User: The target is a DUF3846 domain-containing protein from Corynebacterium. Where does this nanobody sit on it?

Target: MATYFILIETTGAVTIELADPIVNNQSTYDYLCASVRGNIDVVSAPHFDFWVNDEGLFTEDVNHLLTTAIRNEVGTIYQHYHGDAVVAKTDEYGSTIGLTMDEVVHLLGRLLPAMEEVHA

Starting nanobody: QVQLVESGGGLVQAGGSLRLSCAASGFTSSIVLMNWFRRAPGKEREFVAAIGWKTGRTFYTDSVQGRFTISRDHAKNTVSLQMNSLRPEDTAVYYCAALAEIDGEEYLYWGQGTRVTVSA

Backbone model:
């Protein structure tokens, strides 16, 4: 079953990329580091993991779409999140895996209100 | 409750273009996101593109970015996929899907698919 990583940039750009070639043929760690342009940290939520720059609070702009995506997962948050981010999942063995097709569609649907505010 | 009918598939040579269309009926303005997915022979269904129904915000998988364009027509209740610079690896059955929100619940509806064959 094909799975996906979702890149959410501070600019509001959203990129959906097949996870399987990265997981199978590349270093997932290197992909995450390149995507956030630095060392990685993770915001773990009930359904998704949000991989971020570990110094992003100090070096990167606020990411409003990312902040919305995290709020949708955890409900109440007391901070803004910063920098470009990758949305992924973790399997039962601690390995990073991609989102299913249904999860991608539902995540995109929940982000649309925030995107209206940015792109209206 | 919701019907989606794809059309526009066919046989095309590599480098050519094709335009898919998807007509929605039975909706009462509950659609939040319209999508295209595809399934290549021997592979699983993968995300291709999506468009926010009200916002017009578009999303693409990386392999089609710059070549495919998703668009919507509110007057006709249709979503279209313009496919340019087609490659043999774009050969697949293409599916339209609609994400609808009804009374706070999300529903994903599928069309039956339209076949696209890209010859070398």
């Amino acid at each position: 079953m094909a799975t996906y990583f979702i890149l959410i940039e501070t600019t509001g750009a959203v990129t959906i990329e097949l996870a399987d070639p990265i997981v199978n043929n590349q270093s997932t760690y290197d992909y995450l580091c390149a995507s956030v342009r630095g060392n990685i940290d993770v915001v773990s939520a009930p359904h998704f993991d949000f991989w971020v720059n570990d110094e992003g609070l100090f070096t990167e702009d606020v990411n409003h779409l990312l902040t919305t995506a995290i709020r949708n997962e955890v409900g109440t948050i007391y901070q803004h999140y910063h920098g470009d981010a990758v949305v992924a999942k973790t399997d039962e063995y601690g390995s990073t895996i991609g989102l299913t097709m249904d999860e991608v569609v539902h995540l995109l649907g929940r982000l649309l209100p925030a995107m209206e505010e940015v792109h209206a | 409750q919701v019907q989606l009918v794809e059309s526009g598939g066919g046989l095309v040579q590599a480098g050519g273009s094709l335009r898919l269309s998807c007509a929605a009926s039975g909706f009462t303005s509950s659609i939040v996101l319209m999508n295209w997915f595809r399934r290549a022979p021997g592979k699983e269904r993968e995300f291709v593109a999506a468009i926010g129904w009200k916002t017009g915000r578009t999303f693409y998988t990386d392999s089609v970015q710059g070549r495919f364009t998703i668009s919507r027509d509110h007057a006709k209740n249709t979503v279209s996929l313009q496919m340019n610079s087609l490659r043999p690896e774009d050969t697949a059955v293409y599916y339209c899907a609609a994400l609808a929100e009804i009374d706070g619940e999300e529903y994903l509806y599928w069309g039956q698919g339209t076949r696209v064959t890209v010859s070398a």

Advisor: It covers a helical face carrying target M101, V105, L108, L112 and M115, plus neighboring strand residues Y4, V14 and I16. Target D102, H106 and E116 border this hydrophobic patch. Numbering is sequential along each chain, not an antibody scheme. Every structure and binding outcome here is computed, not measured.

User: What happens with G52V, R57M and E106Y in the binder?

Advisor: G52 grazes target L112, R57 hydrogen-bonds to target G12's backbone and touches M115, and E106 hydrogen-bonds to target H106. The design ranks lower than the start. No reliable pose emerges, so the cause is unclear.

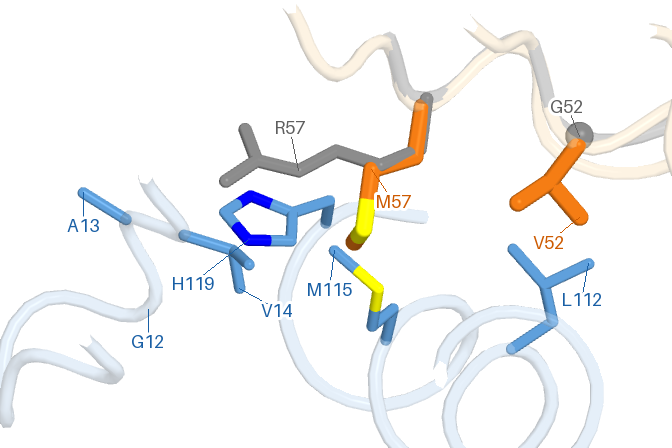
R57M and G52V overlaid on the earlier pose near target G12, L112 and M115, with old side chains gray, new ones orange and target residues blue. These views use one predicted model apiece and draw its polar contacts as dashes; the text follows the consensus of the predictions, so the two can differ.

User: What about L33I?

Advisor: L33, in CDR1, rests against target V105 and L112. The change is expected to hurt. The binder's placement is uncertain, but since both side chains are hydrophobic, shape may matter here.

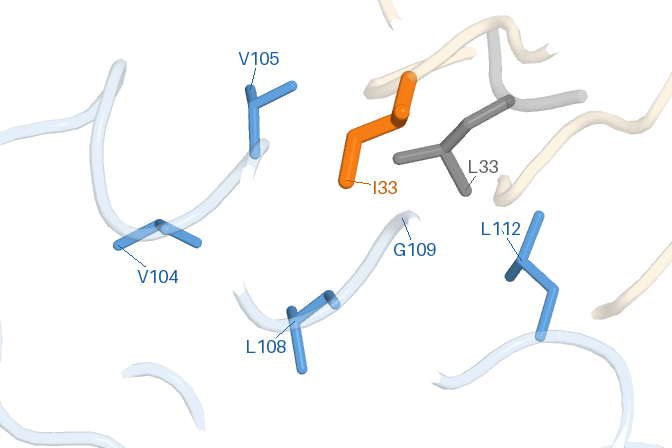
L33I beside target V105 and L112.

User: And A50F, T55Y and E106N?

Advisor: A50 brushes target L108, T55 meets target E116, and E106 bonds to target H106. Predicted binding is weaker, with no dependable pose. The aromatics might crowd CDR2, but no change is isolated.

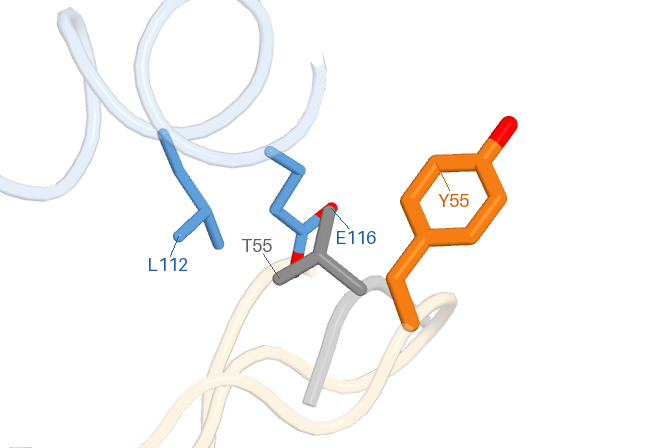
T55Y near target L112 and E116.

User: How do G52A, T55R and L99W fare?

Advisor: G52 lies by target L112, T55 by target E116, and L99 against target V105 and H106. This design ranks lower. It has no trustworthy contacts to explain why.

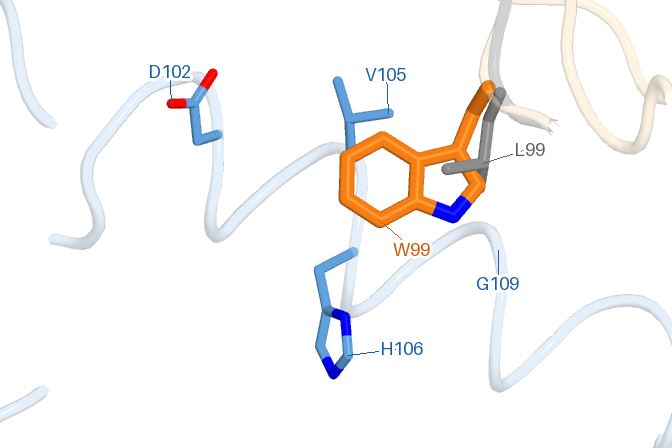
L99W near target V105 and H106.

User: What do S29D and V32I do?

Advisor: In CDR1, S29 has no steady target contact and V32 just reaches target L112. Predicted affinity is higher, making this the best design so far, and both changes carry forward. D29 still has no steady partner, while I32 meets target G109. Its extra carbon may improve the fit, though the pair is not separated and some contacts disappear, including binder E106's hydrogen bond.

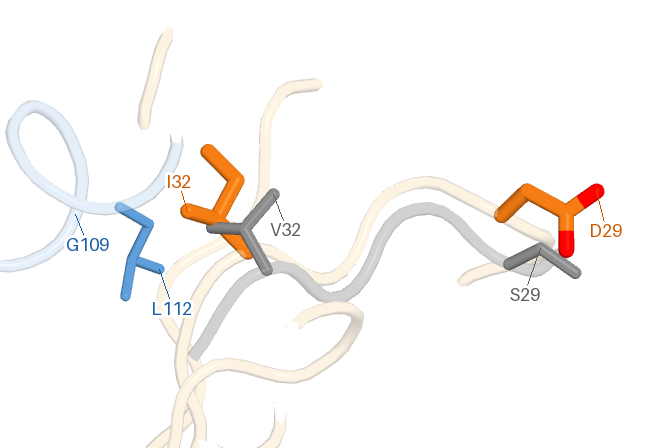
V32I and S29D with target G109 and L112.

User: What about F59W on that design?

Advisor: F59, in CDR2, nestles among target V14, I16, L108, L112 and M115. Predicted binding is much weaker, and the pose is unresolved. Tryptophan may be too large for this space between strand and helix.

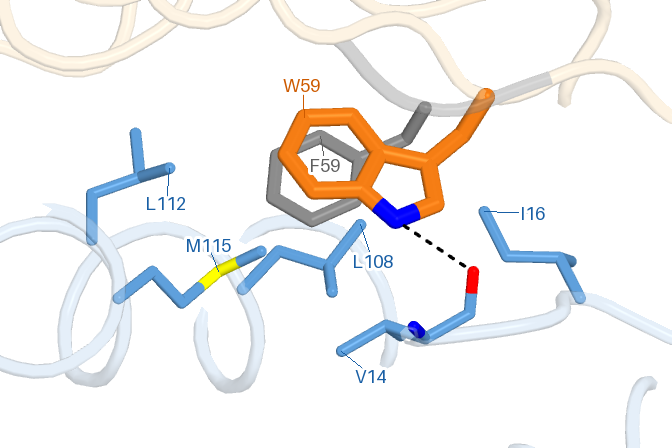
F59W among target V14, I16, L108, L112 and M115.

User: And N35Q with E106I?

Advisor: N35 touches target V105, and E106 now leans on target H106. The pair ranks far lower. Without a reliable pose, neither change can be singled out.

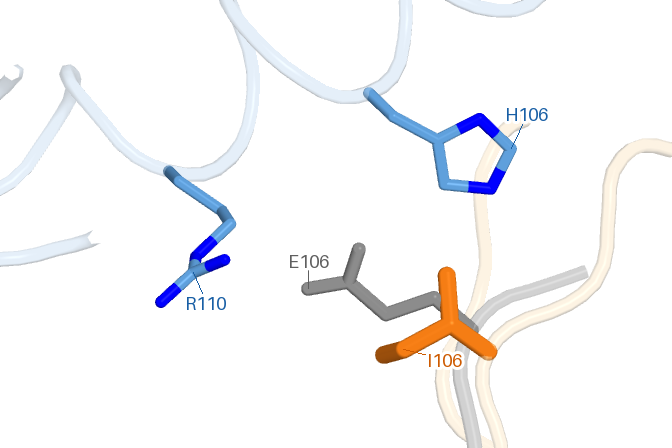
E106I overlaid on the earlier pose near target H106 and R110.

User: What about I32E, G52K and L108D?

Advisor: I32 contacts target G109, G52 grazes target L112, and the binder's L108, in CDR3, contacts target D102. These changes are expected to hurt greatly. No clear pose forms, though charges beside hydrophobic surface and an acid facing target D102 are plausible costs.

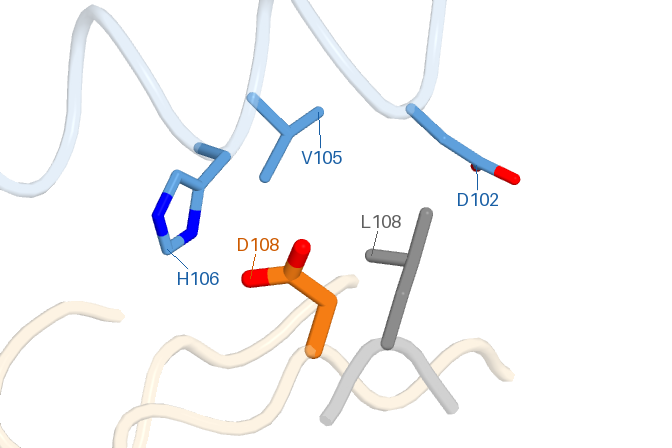
Binder L108D near target D102, V105 and H106.

User: How about N35L, R57M and E106Y?

Advisor: N35 meets target V105, R57 reaches target G12 and M115, and E106 touches target H106. Predicted affinity is much lower. The complex is too uncertain to reveal a cause.

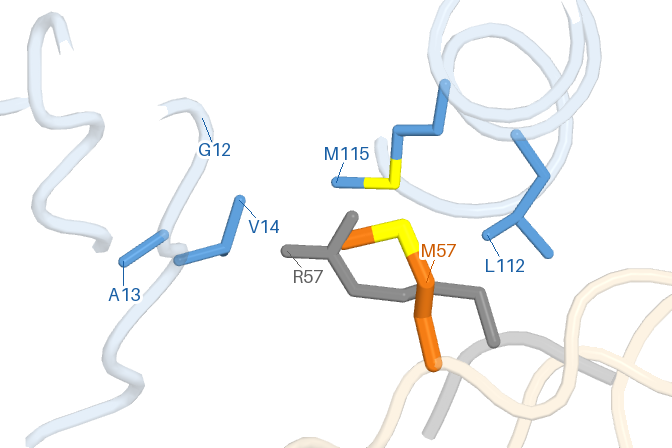
R57M near target G12, V14 and M115.

User: What does R57I do?

Advisor: R57, in CDR2, bonds to target G12's backbone and lies against M115. The design ranks far higher and becomes the best design so far. I57 gives up that bond and contacts target L112 and M115, suggesting that a compact hydrophobic side chain suits this patch. Binder F47 regains target L108 and binder E106 its hydrogen bond, while binder I32 eases off target G109.

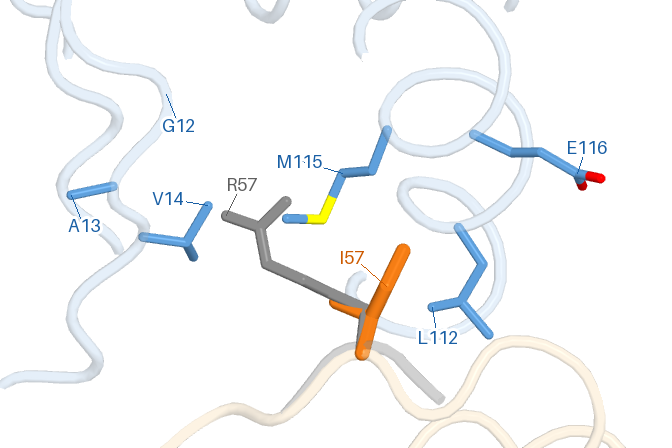
R57I near target G12, L112 and M115.

User: With I57 kept, what about T55D?

Advisor: T55 now only skims target L112 and E116. Predicted binding is weaker. D55 contacts target L112 but sits close to E116, so repulsion between the acids is a likely reason.

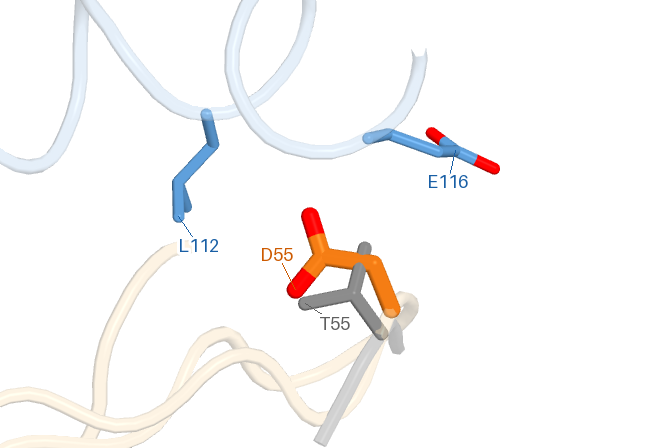
T55D beside target L112 and E116.

User: And N35D, G52Y and L99I?

Advisor: N35 touches target V105, G52 brushes target L112, and L99 covers target V105 and H106. The design ranks far lower, without a dependable pose. A buried charge or crowding could contribute.

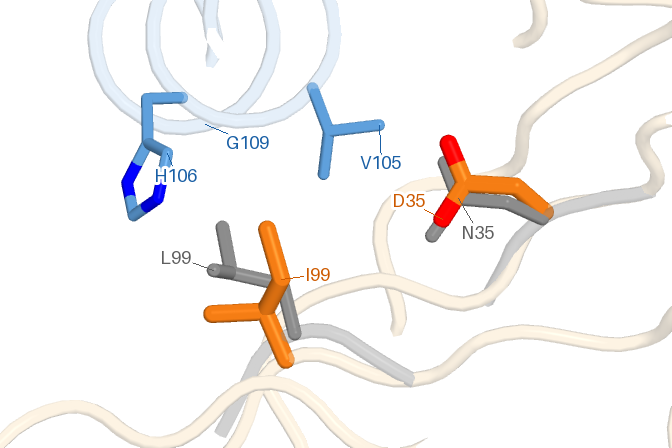
L99I and N35D overlaid on the earlier pose near target V105 and H106.

User: What happens with I32L and L99R?

Advisor: I32 lightly touches target G109 and L112, while L99 sits against target V105 and H106. Predicted affinity is much lower. L32 only grazes target L112, and R99 keeps target V105 but loses H106. A charge beside valine may be costly, though either change could be responsible.

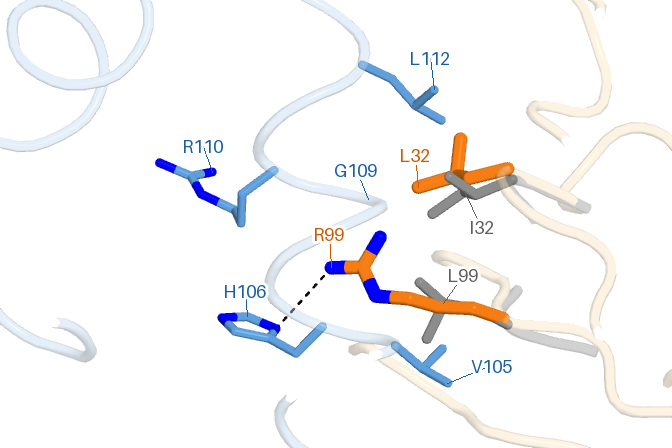
L99R and I32L near target V105, H106, G109 and L112.

User: What about E106Y alone?

Advisor: E106, in CDR3, hydrogen-bonds to target H106. The change is expected to hurt substantially. Y106 makes only glancing contact with target H106 and R110, and binder I57 loses target L112. The ring probably cannot replace glutamate's polar interaction.

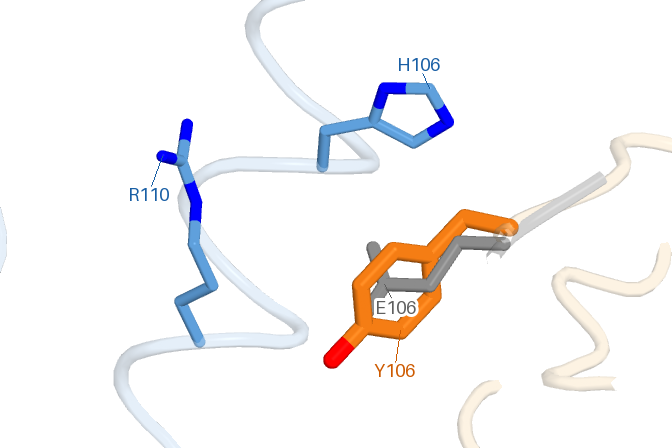
E106Y beside target H106 and R110.

User: And N35D with F59Y?

Advisor: N35 meets target V105, and F59 sits among target V14, L108, L112 and M115. Predicted binding is far weaker. No pose is reliable, but both changes add polarity at hydrophobic surfaces, which may be unfavorable.

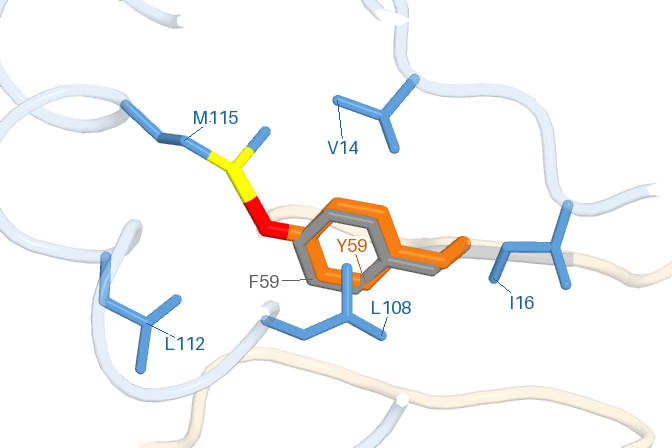
F59Y among target V14, L108, L112 and M115.

User: How do G52W and E106S fare?

Advisor: G52 just reaches target L112, and E106 bonds to target H106. The pair ranks much lower, with its placement unresolved. Added bulk, loss of the acid, or both might explain it.

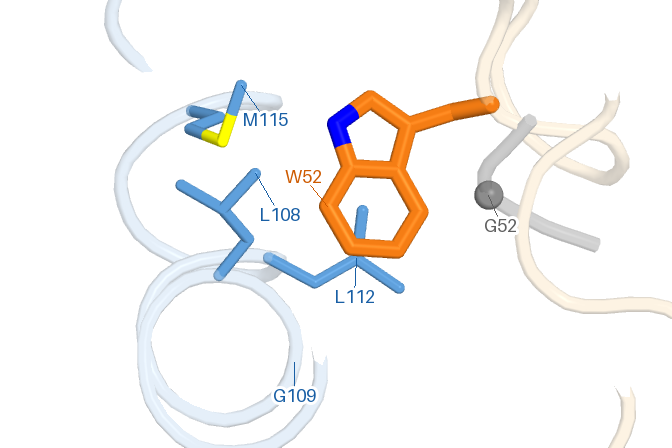
G52W near target L108, L112 and M115.

User: What about N35W, T55R and L108R?

Advisor: N35 touches target V105, T55 skims target L112 and E116, and binder L108 contacts target D102. Predicted affinity is higher, so this is the best design so far. W35 stays on target V105, R55 lies against target E116 and H119, and R108 hydrogen-bonds to target D102's backbone. Binder R45 also gains a salt bridge with target D102. Positive charge may suit these acidic borders, but no single change can take the credit, and T55R also appears in a lower-ranked combination.

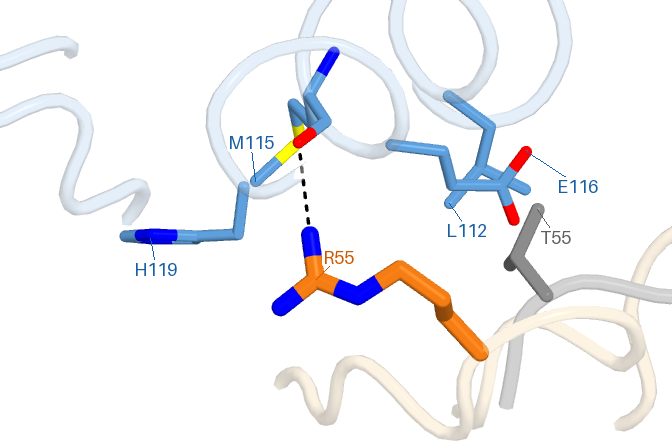
T55R near target E116 and H119.

User: From there, what do E101W, E106M and R108N do?

Advisor: Binder E101 grazes target R110, E106 bonds to target H106, and R108 bonds to target D102's backbone. The design ranks far lower and has no dependable pose. Disrupting those hydrogen bonds is one possible cause.

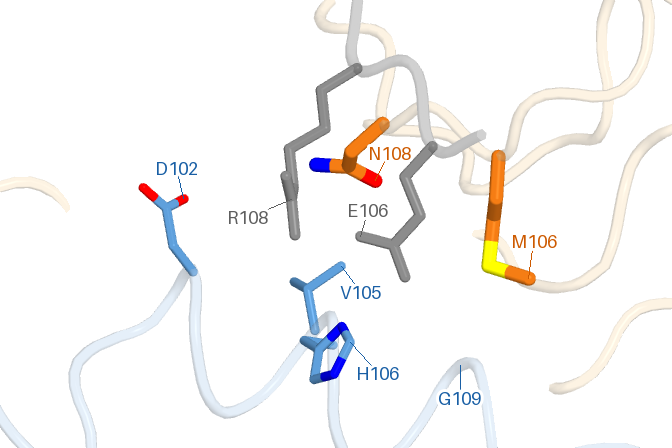
E106M and R108N near target D102 and H106.

User: Which design is best overall?

Advisor: The one carrying S29D, V32I, N35W, T55R, R57I and L108R. It ranks far higher than the start, and its interface is predicted with confidence.

Its sequence: QVQLVESGGGLVQAGGSLRLSCAASGFTDSIILMWWFRRAPGKEREFVAAIGWKRGITFYTDSVQGRFTISRDHAKNTVSLQMNSLRPEDTAVYYCAALAEIDGEEYRYWGQGTRVTVSA

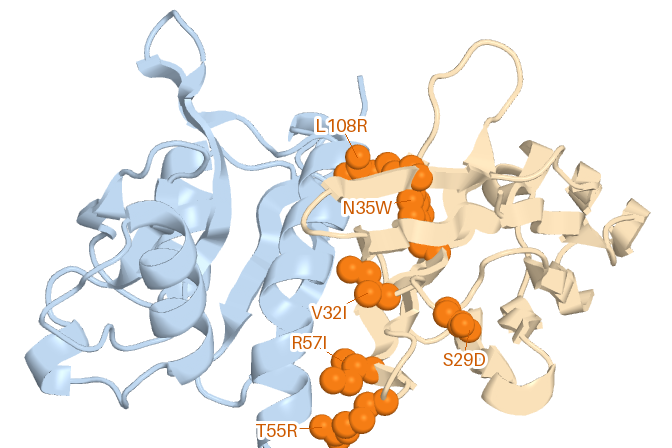
The whole final complex, with the target pale blue, the binder pale orange and side chains that differ from the start as orange spheres.

User: What does this target want from a binder?

Advisor: The predictions favor a closely fitted hydrophobic center. Binder F59 and I57 cover the patch around target L112 and M115, with R57I the clearest single gain, while binder L33, W35 and L99 surround target V105. The unchanged framework also takes part: binder F37, R45 and F47 meet target M101, and binder F47 and D62 make backbone hydrogen bonds with target Y4 and I16.

At the borders, the predictions favor complementary polar groups. Binder E106 pairs with target H106, and arginines at binder 55 and 108 sit near target E116 and D102, though the arginines and W35 are supported only as a group.

Single changes argue against tryptophan at binder 59, isoleucine at 33, aspartate at 55 and tyrosine at 106. Every design replacing binder G52 or L99 also ranks lower, always alongside other changes, so keeping both is the cautious reading of the predictions.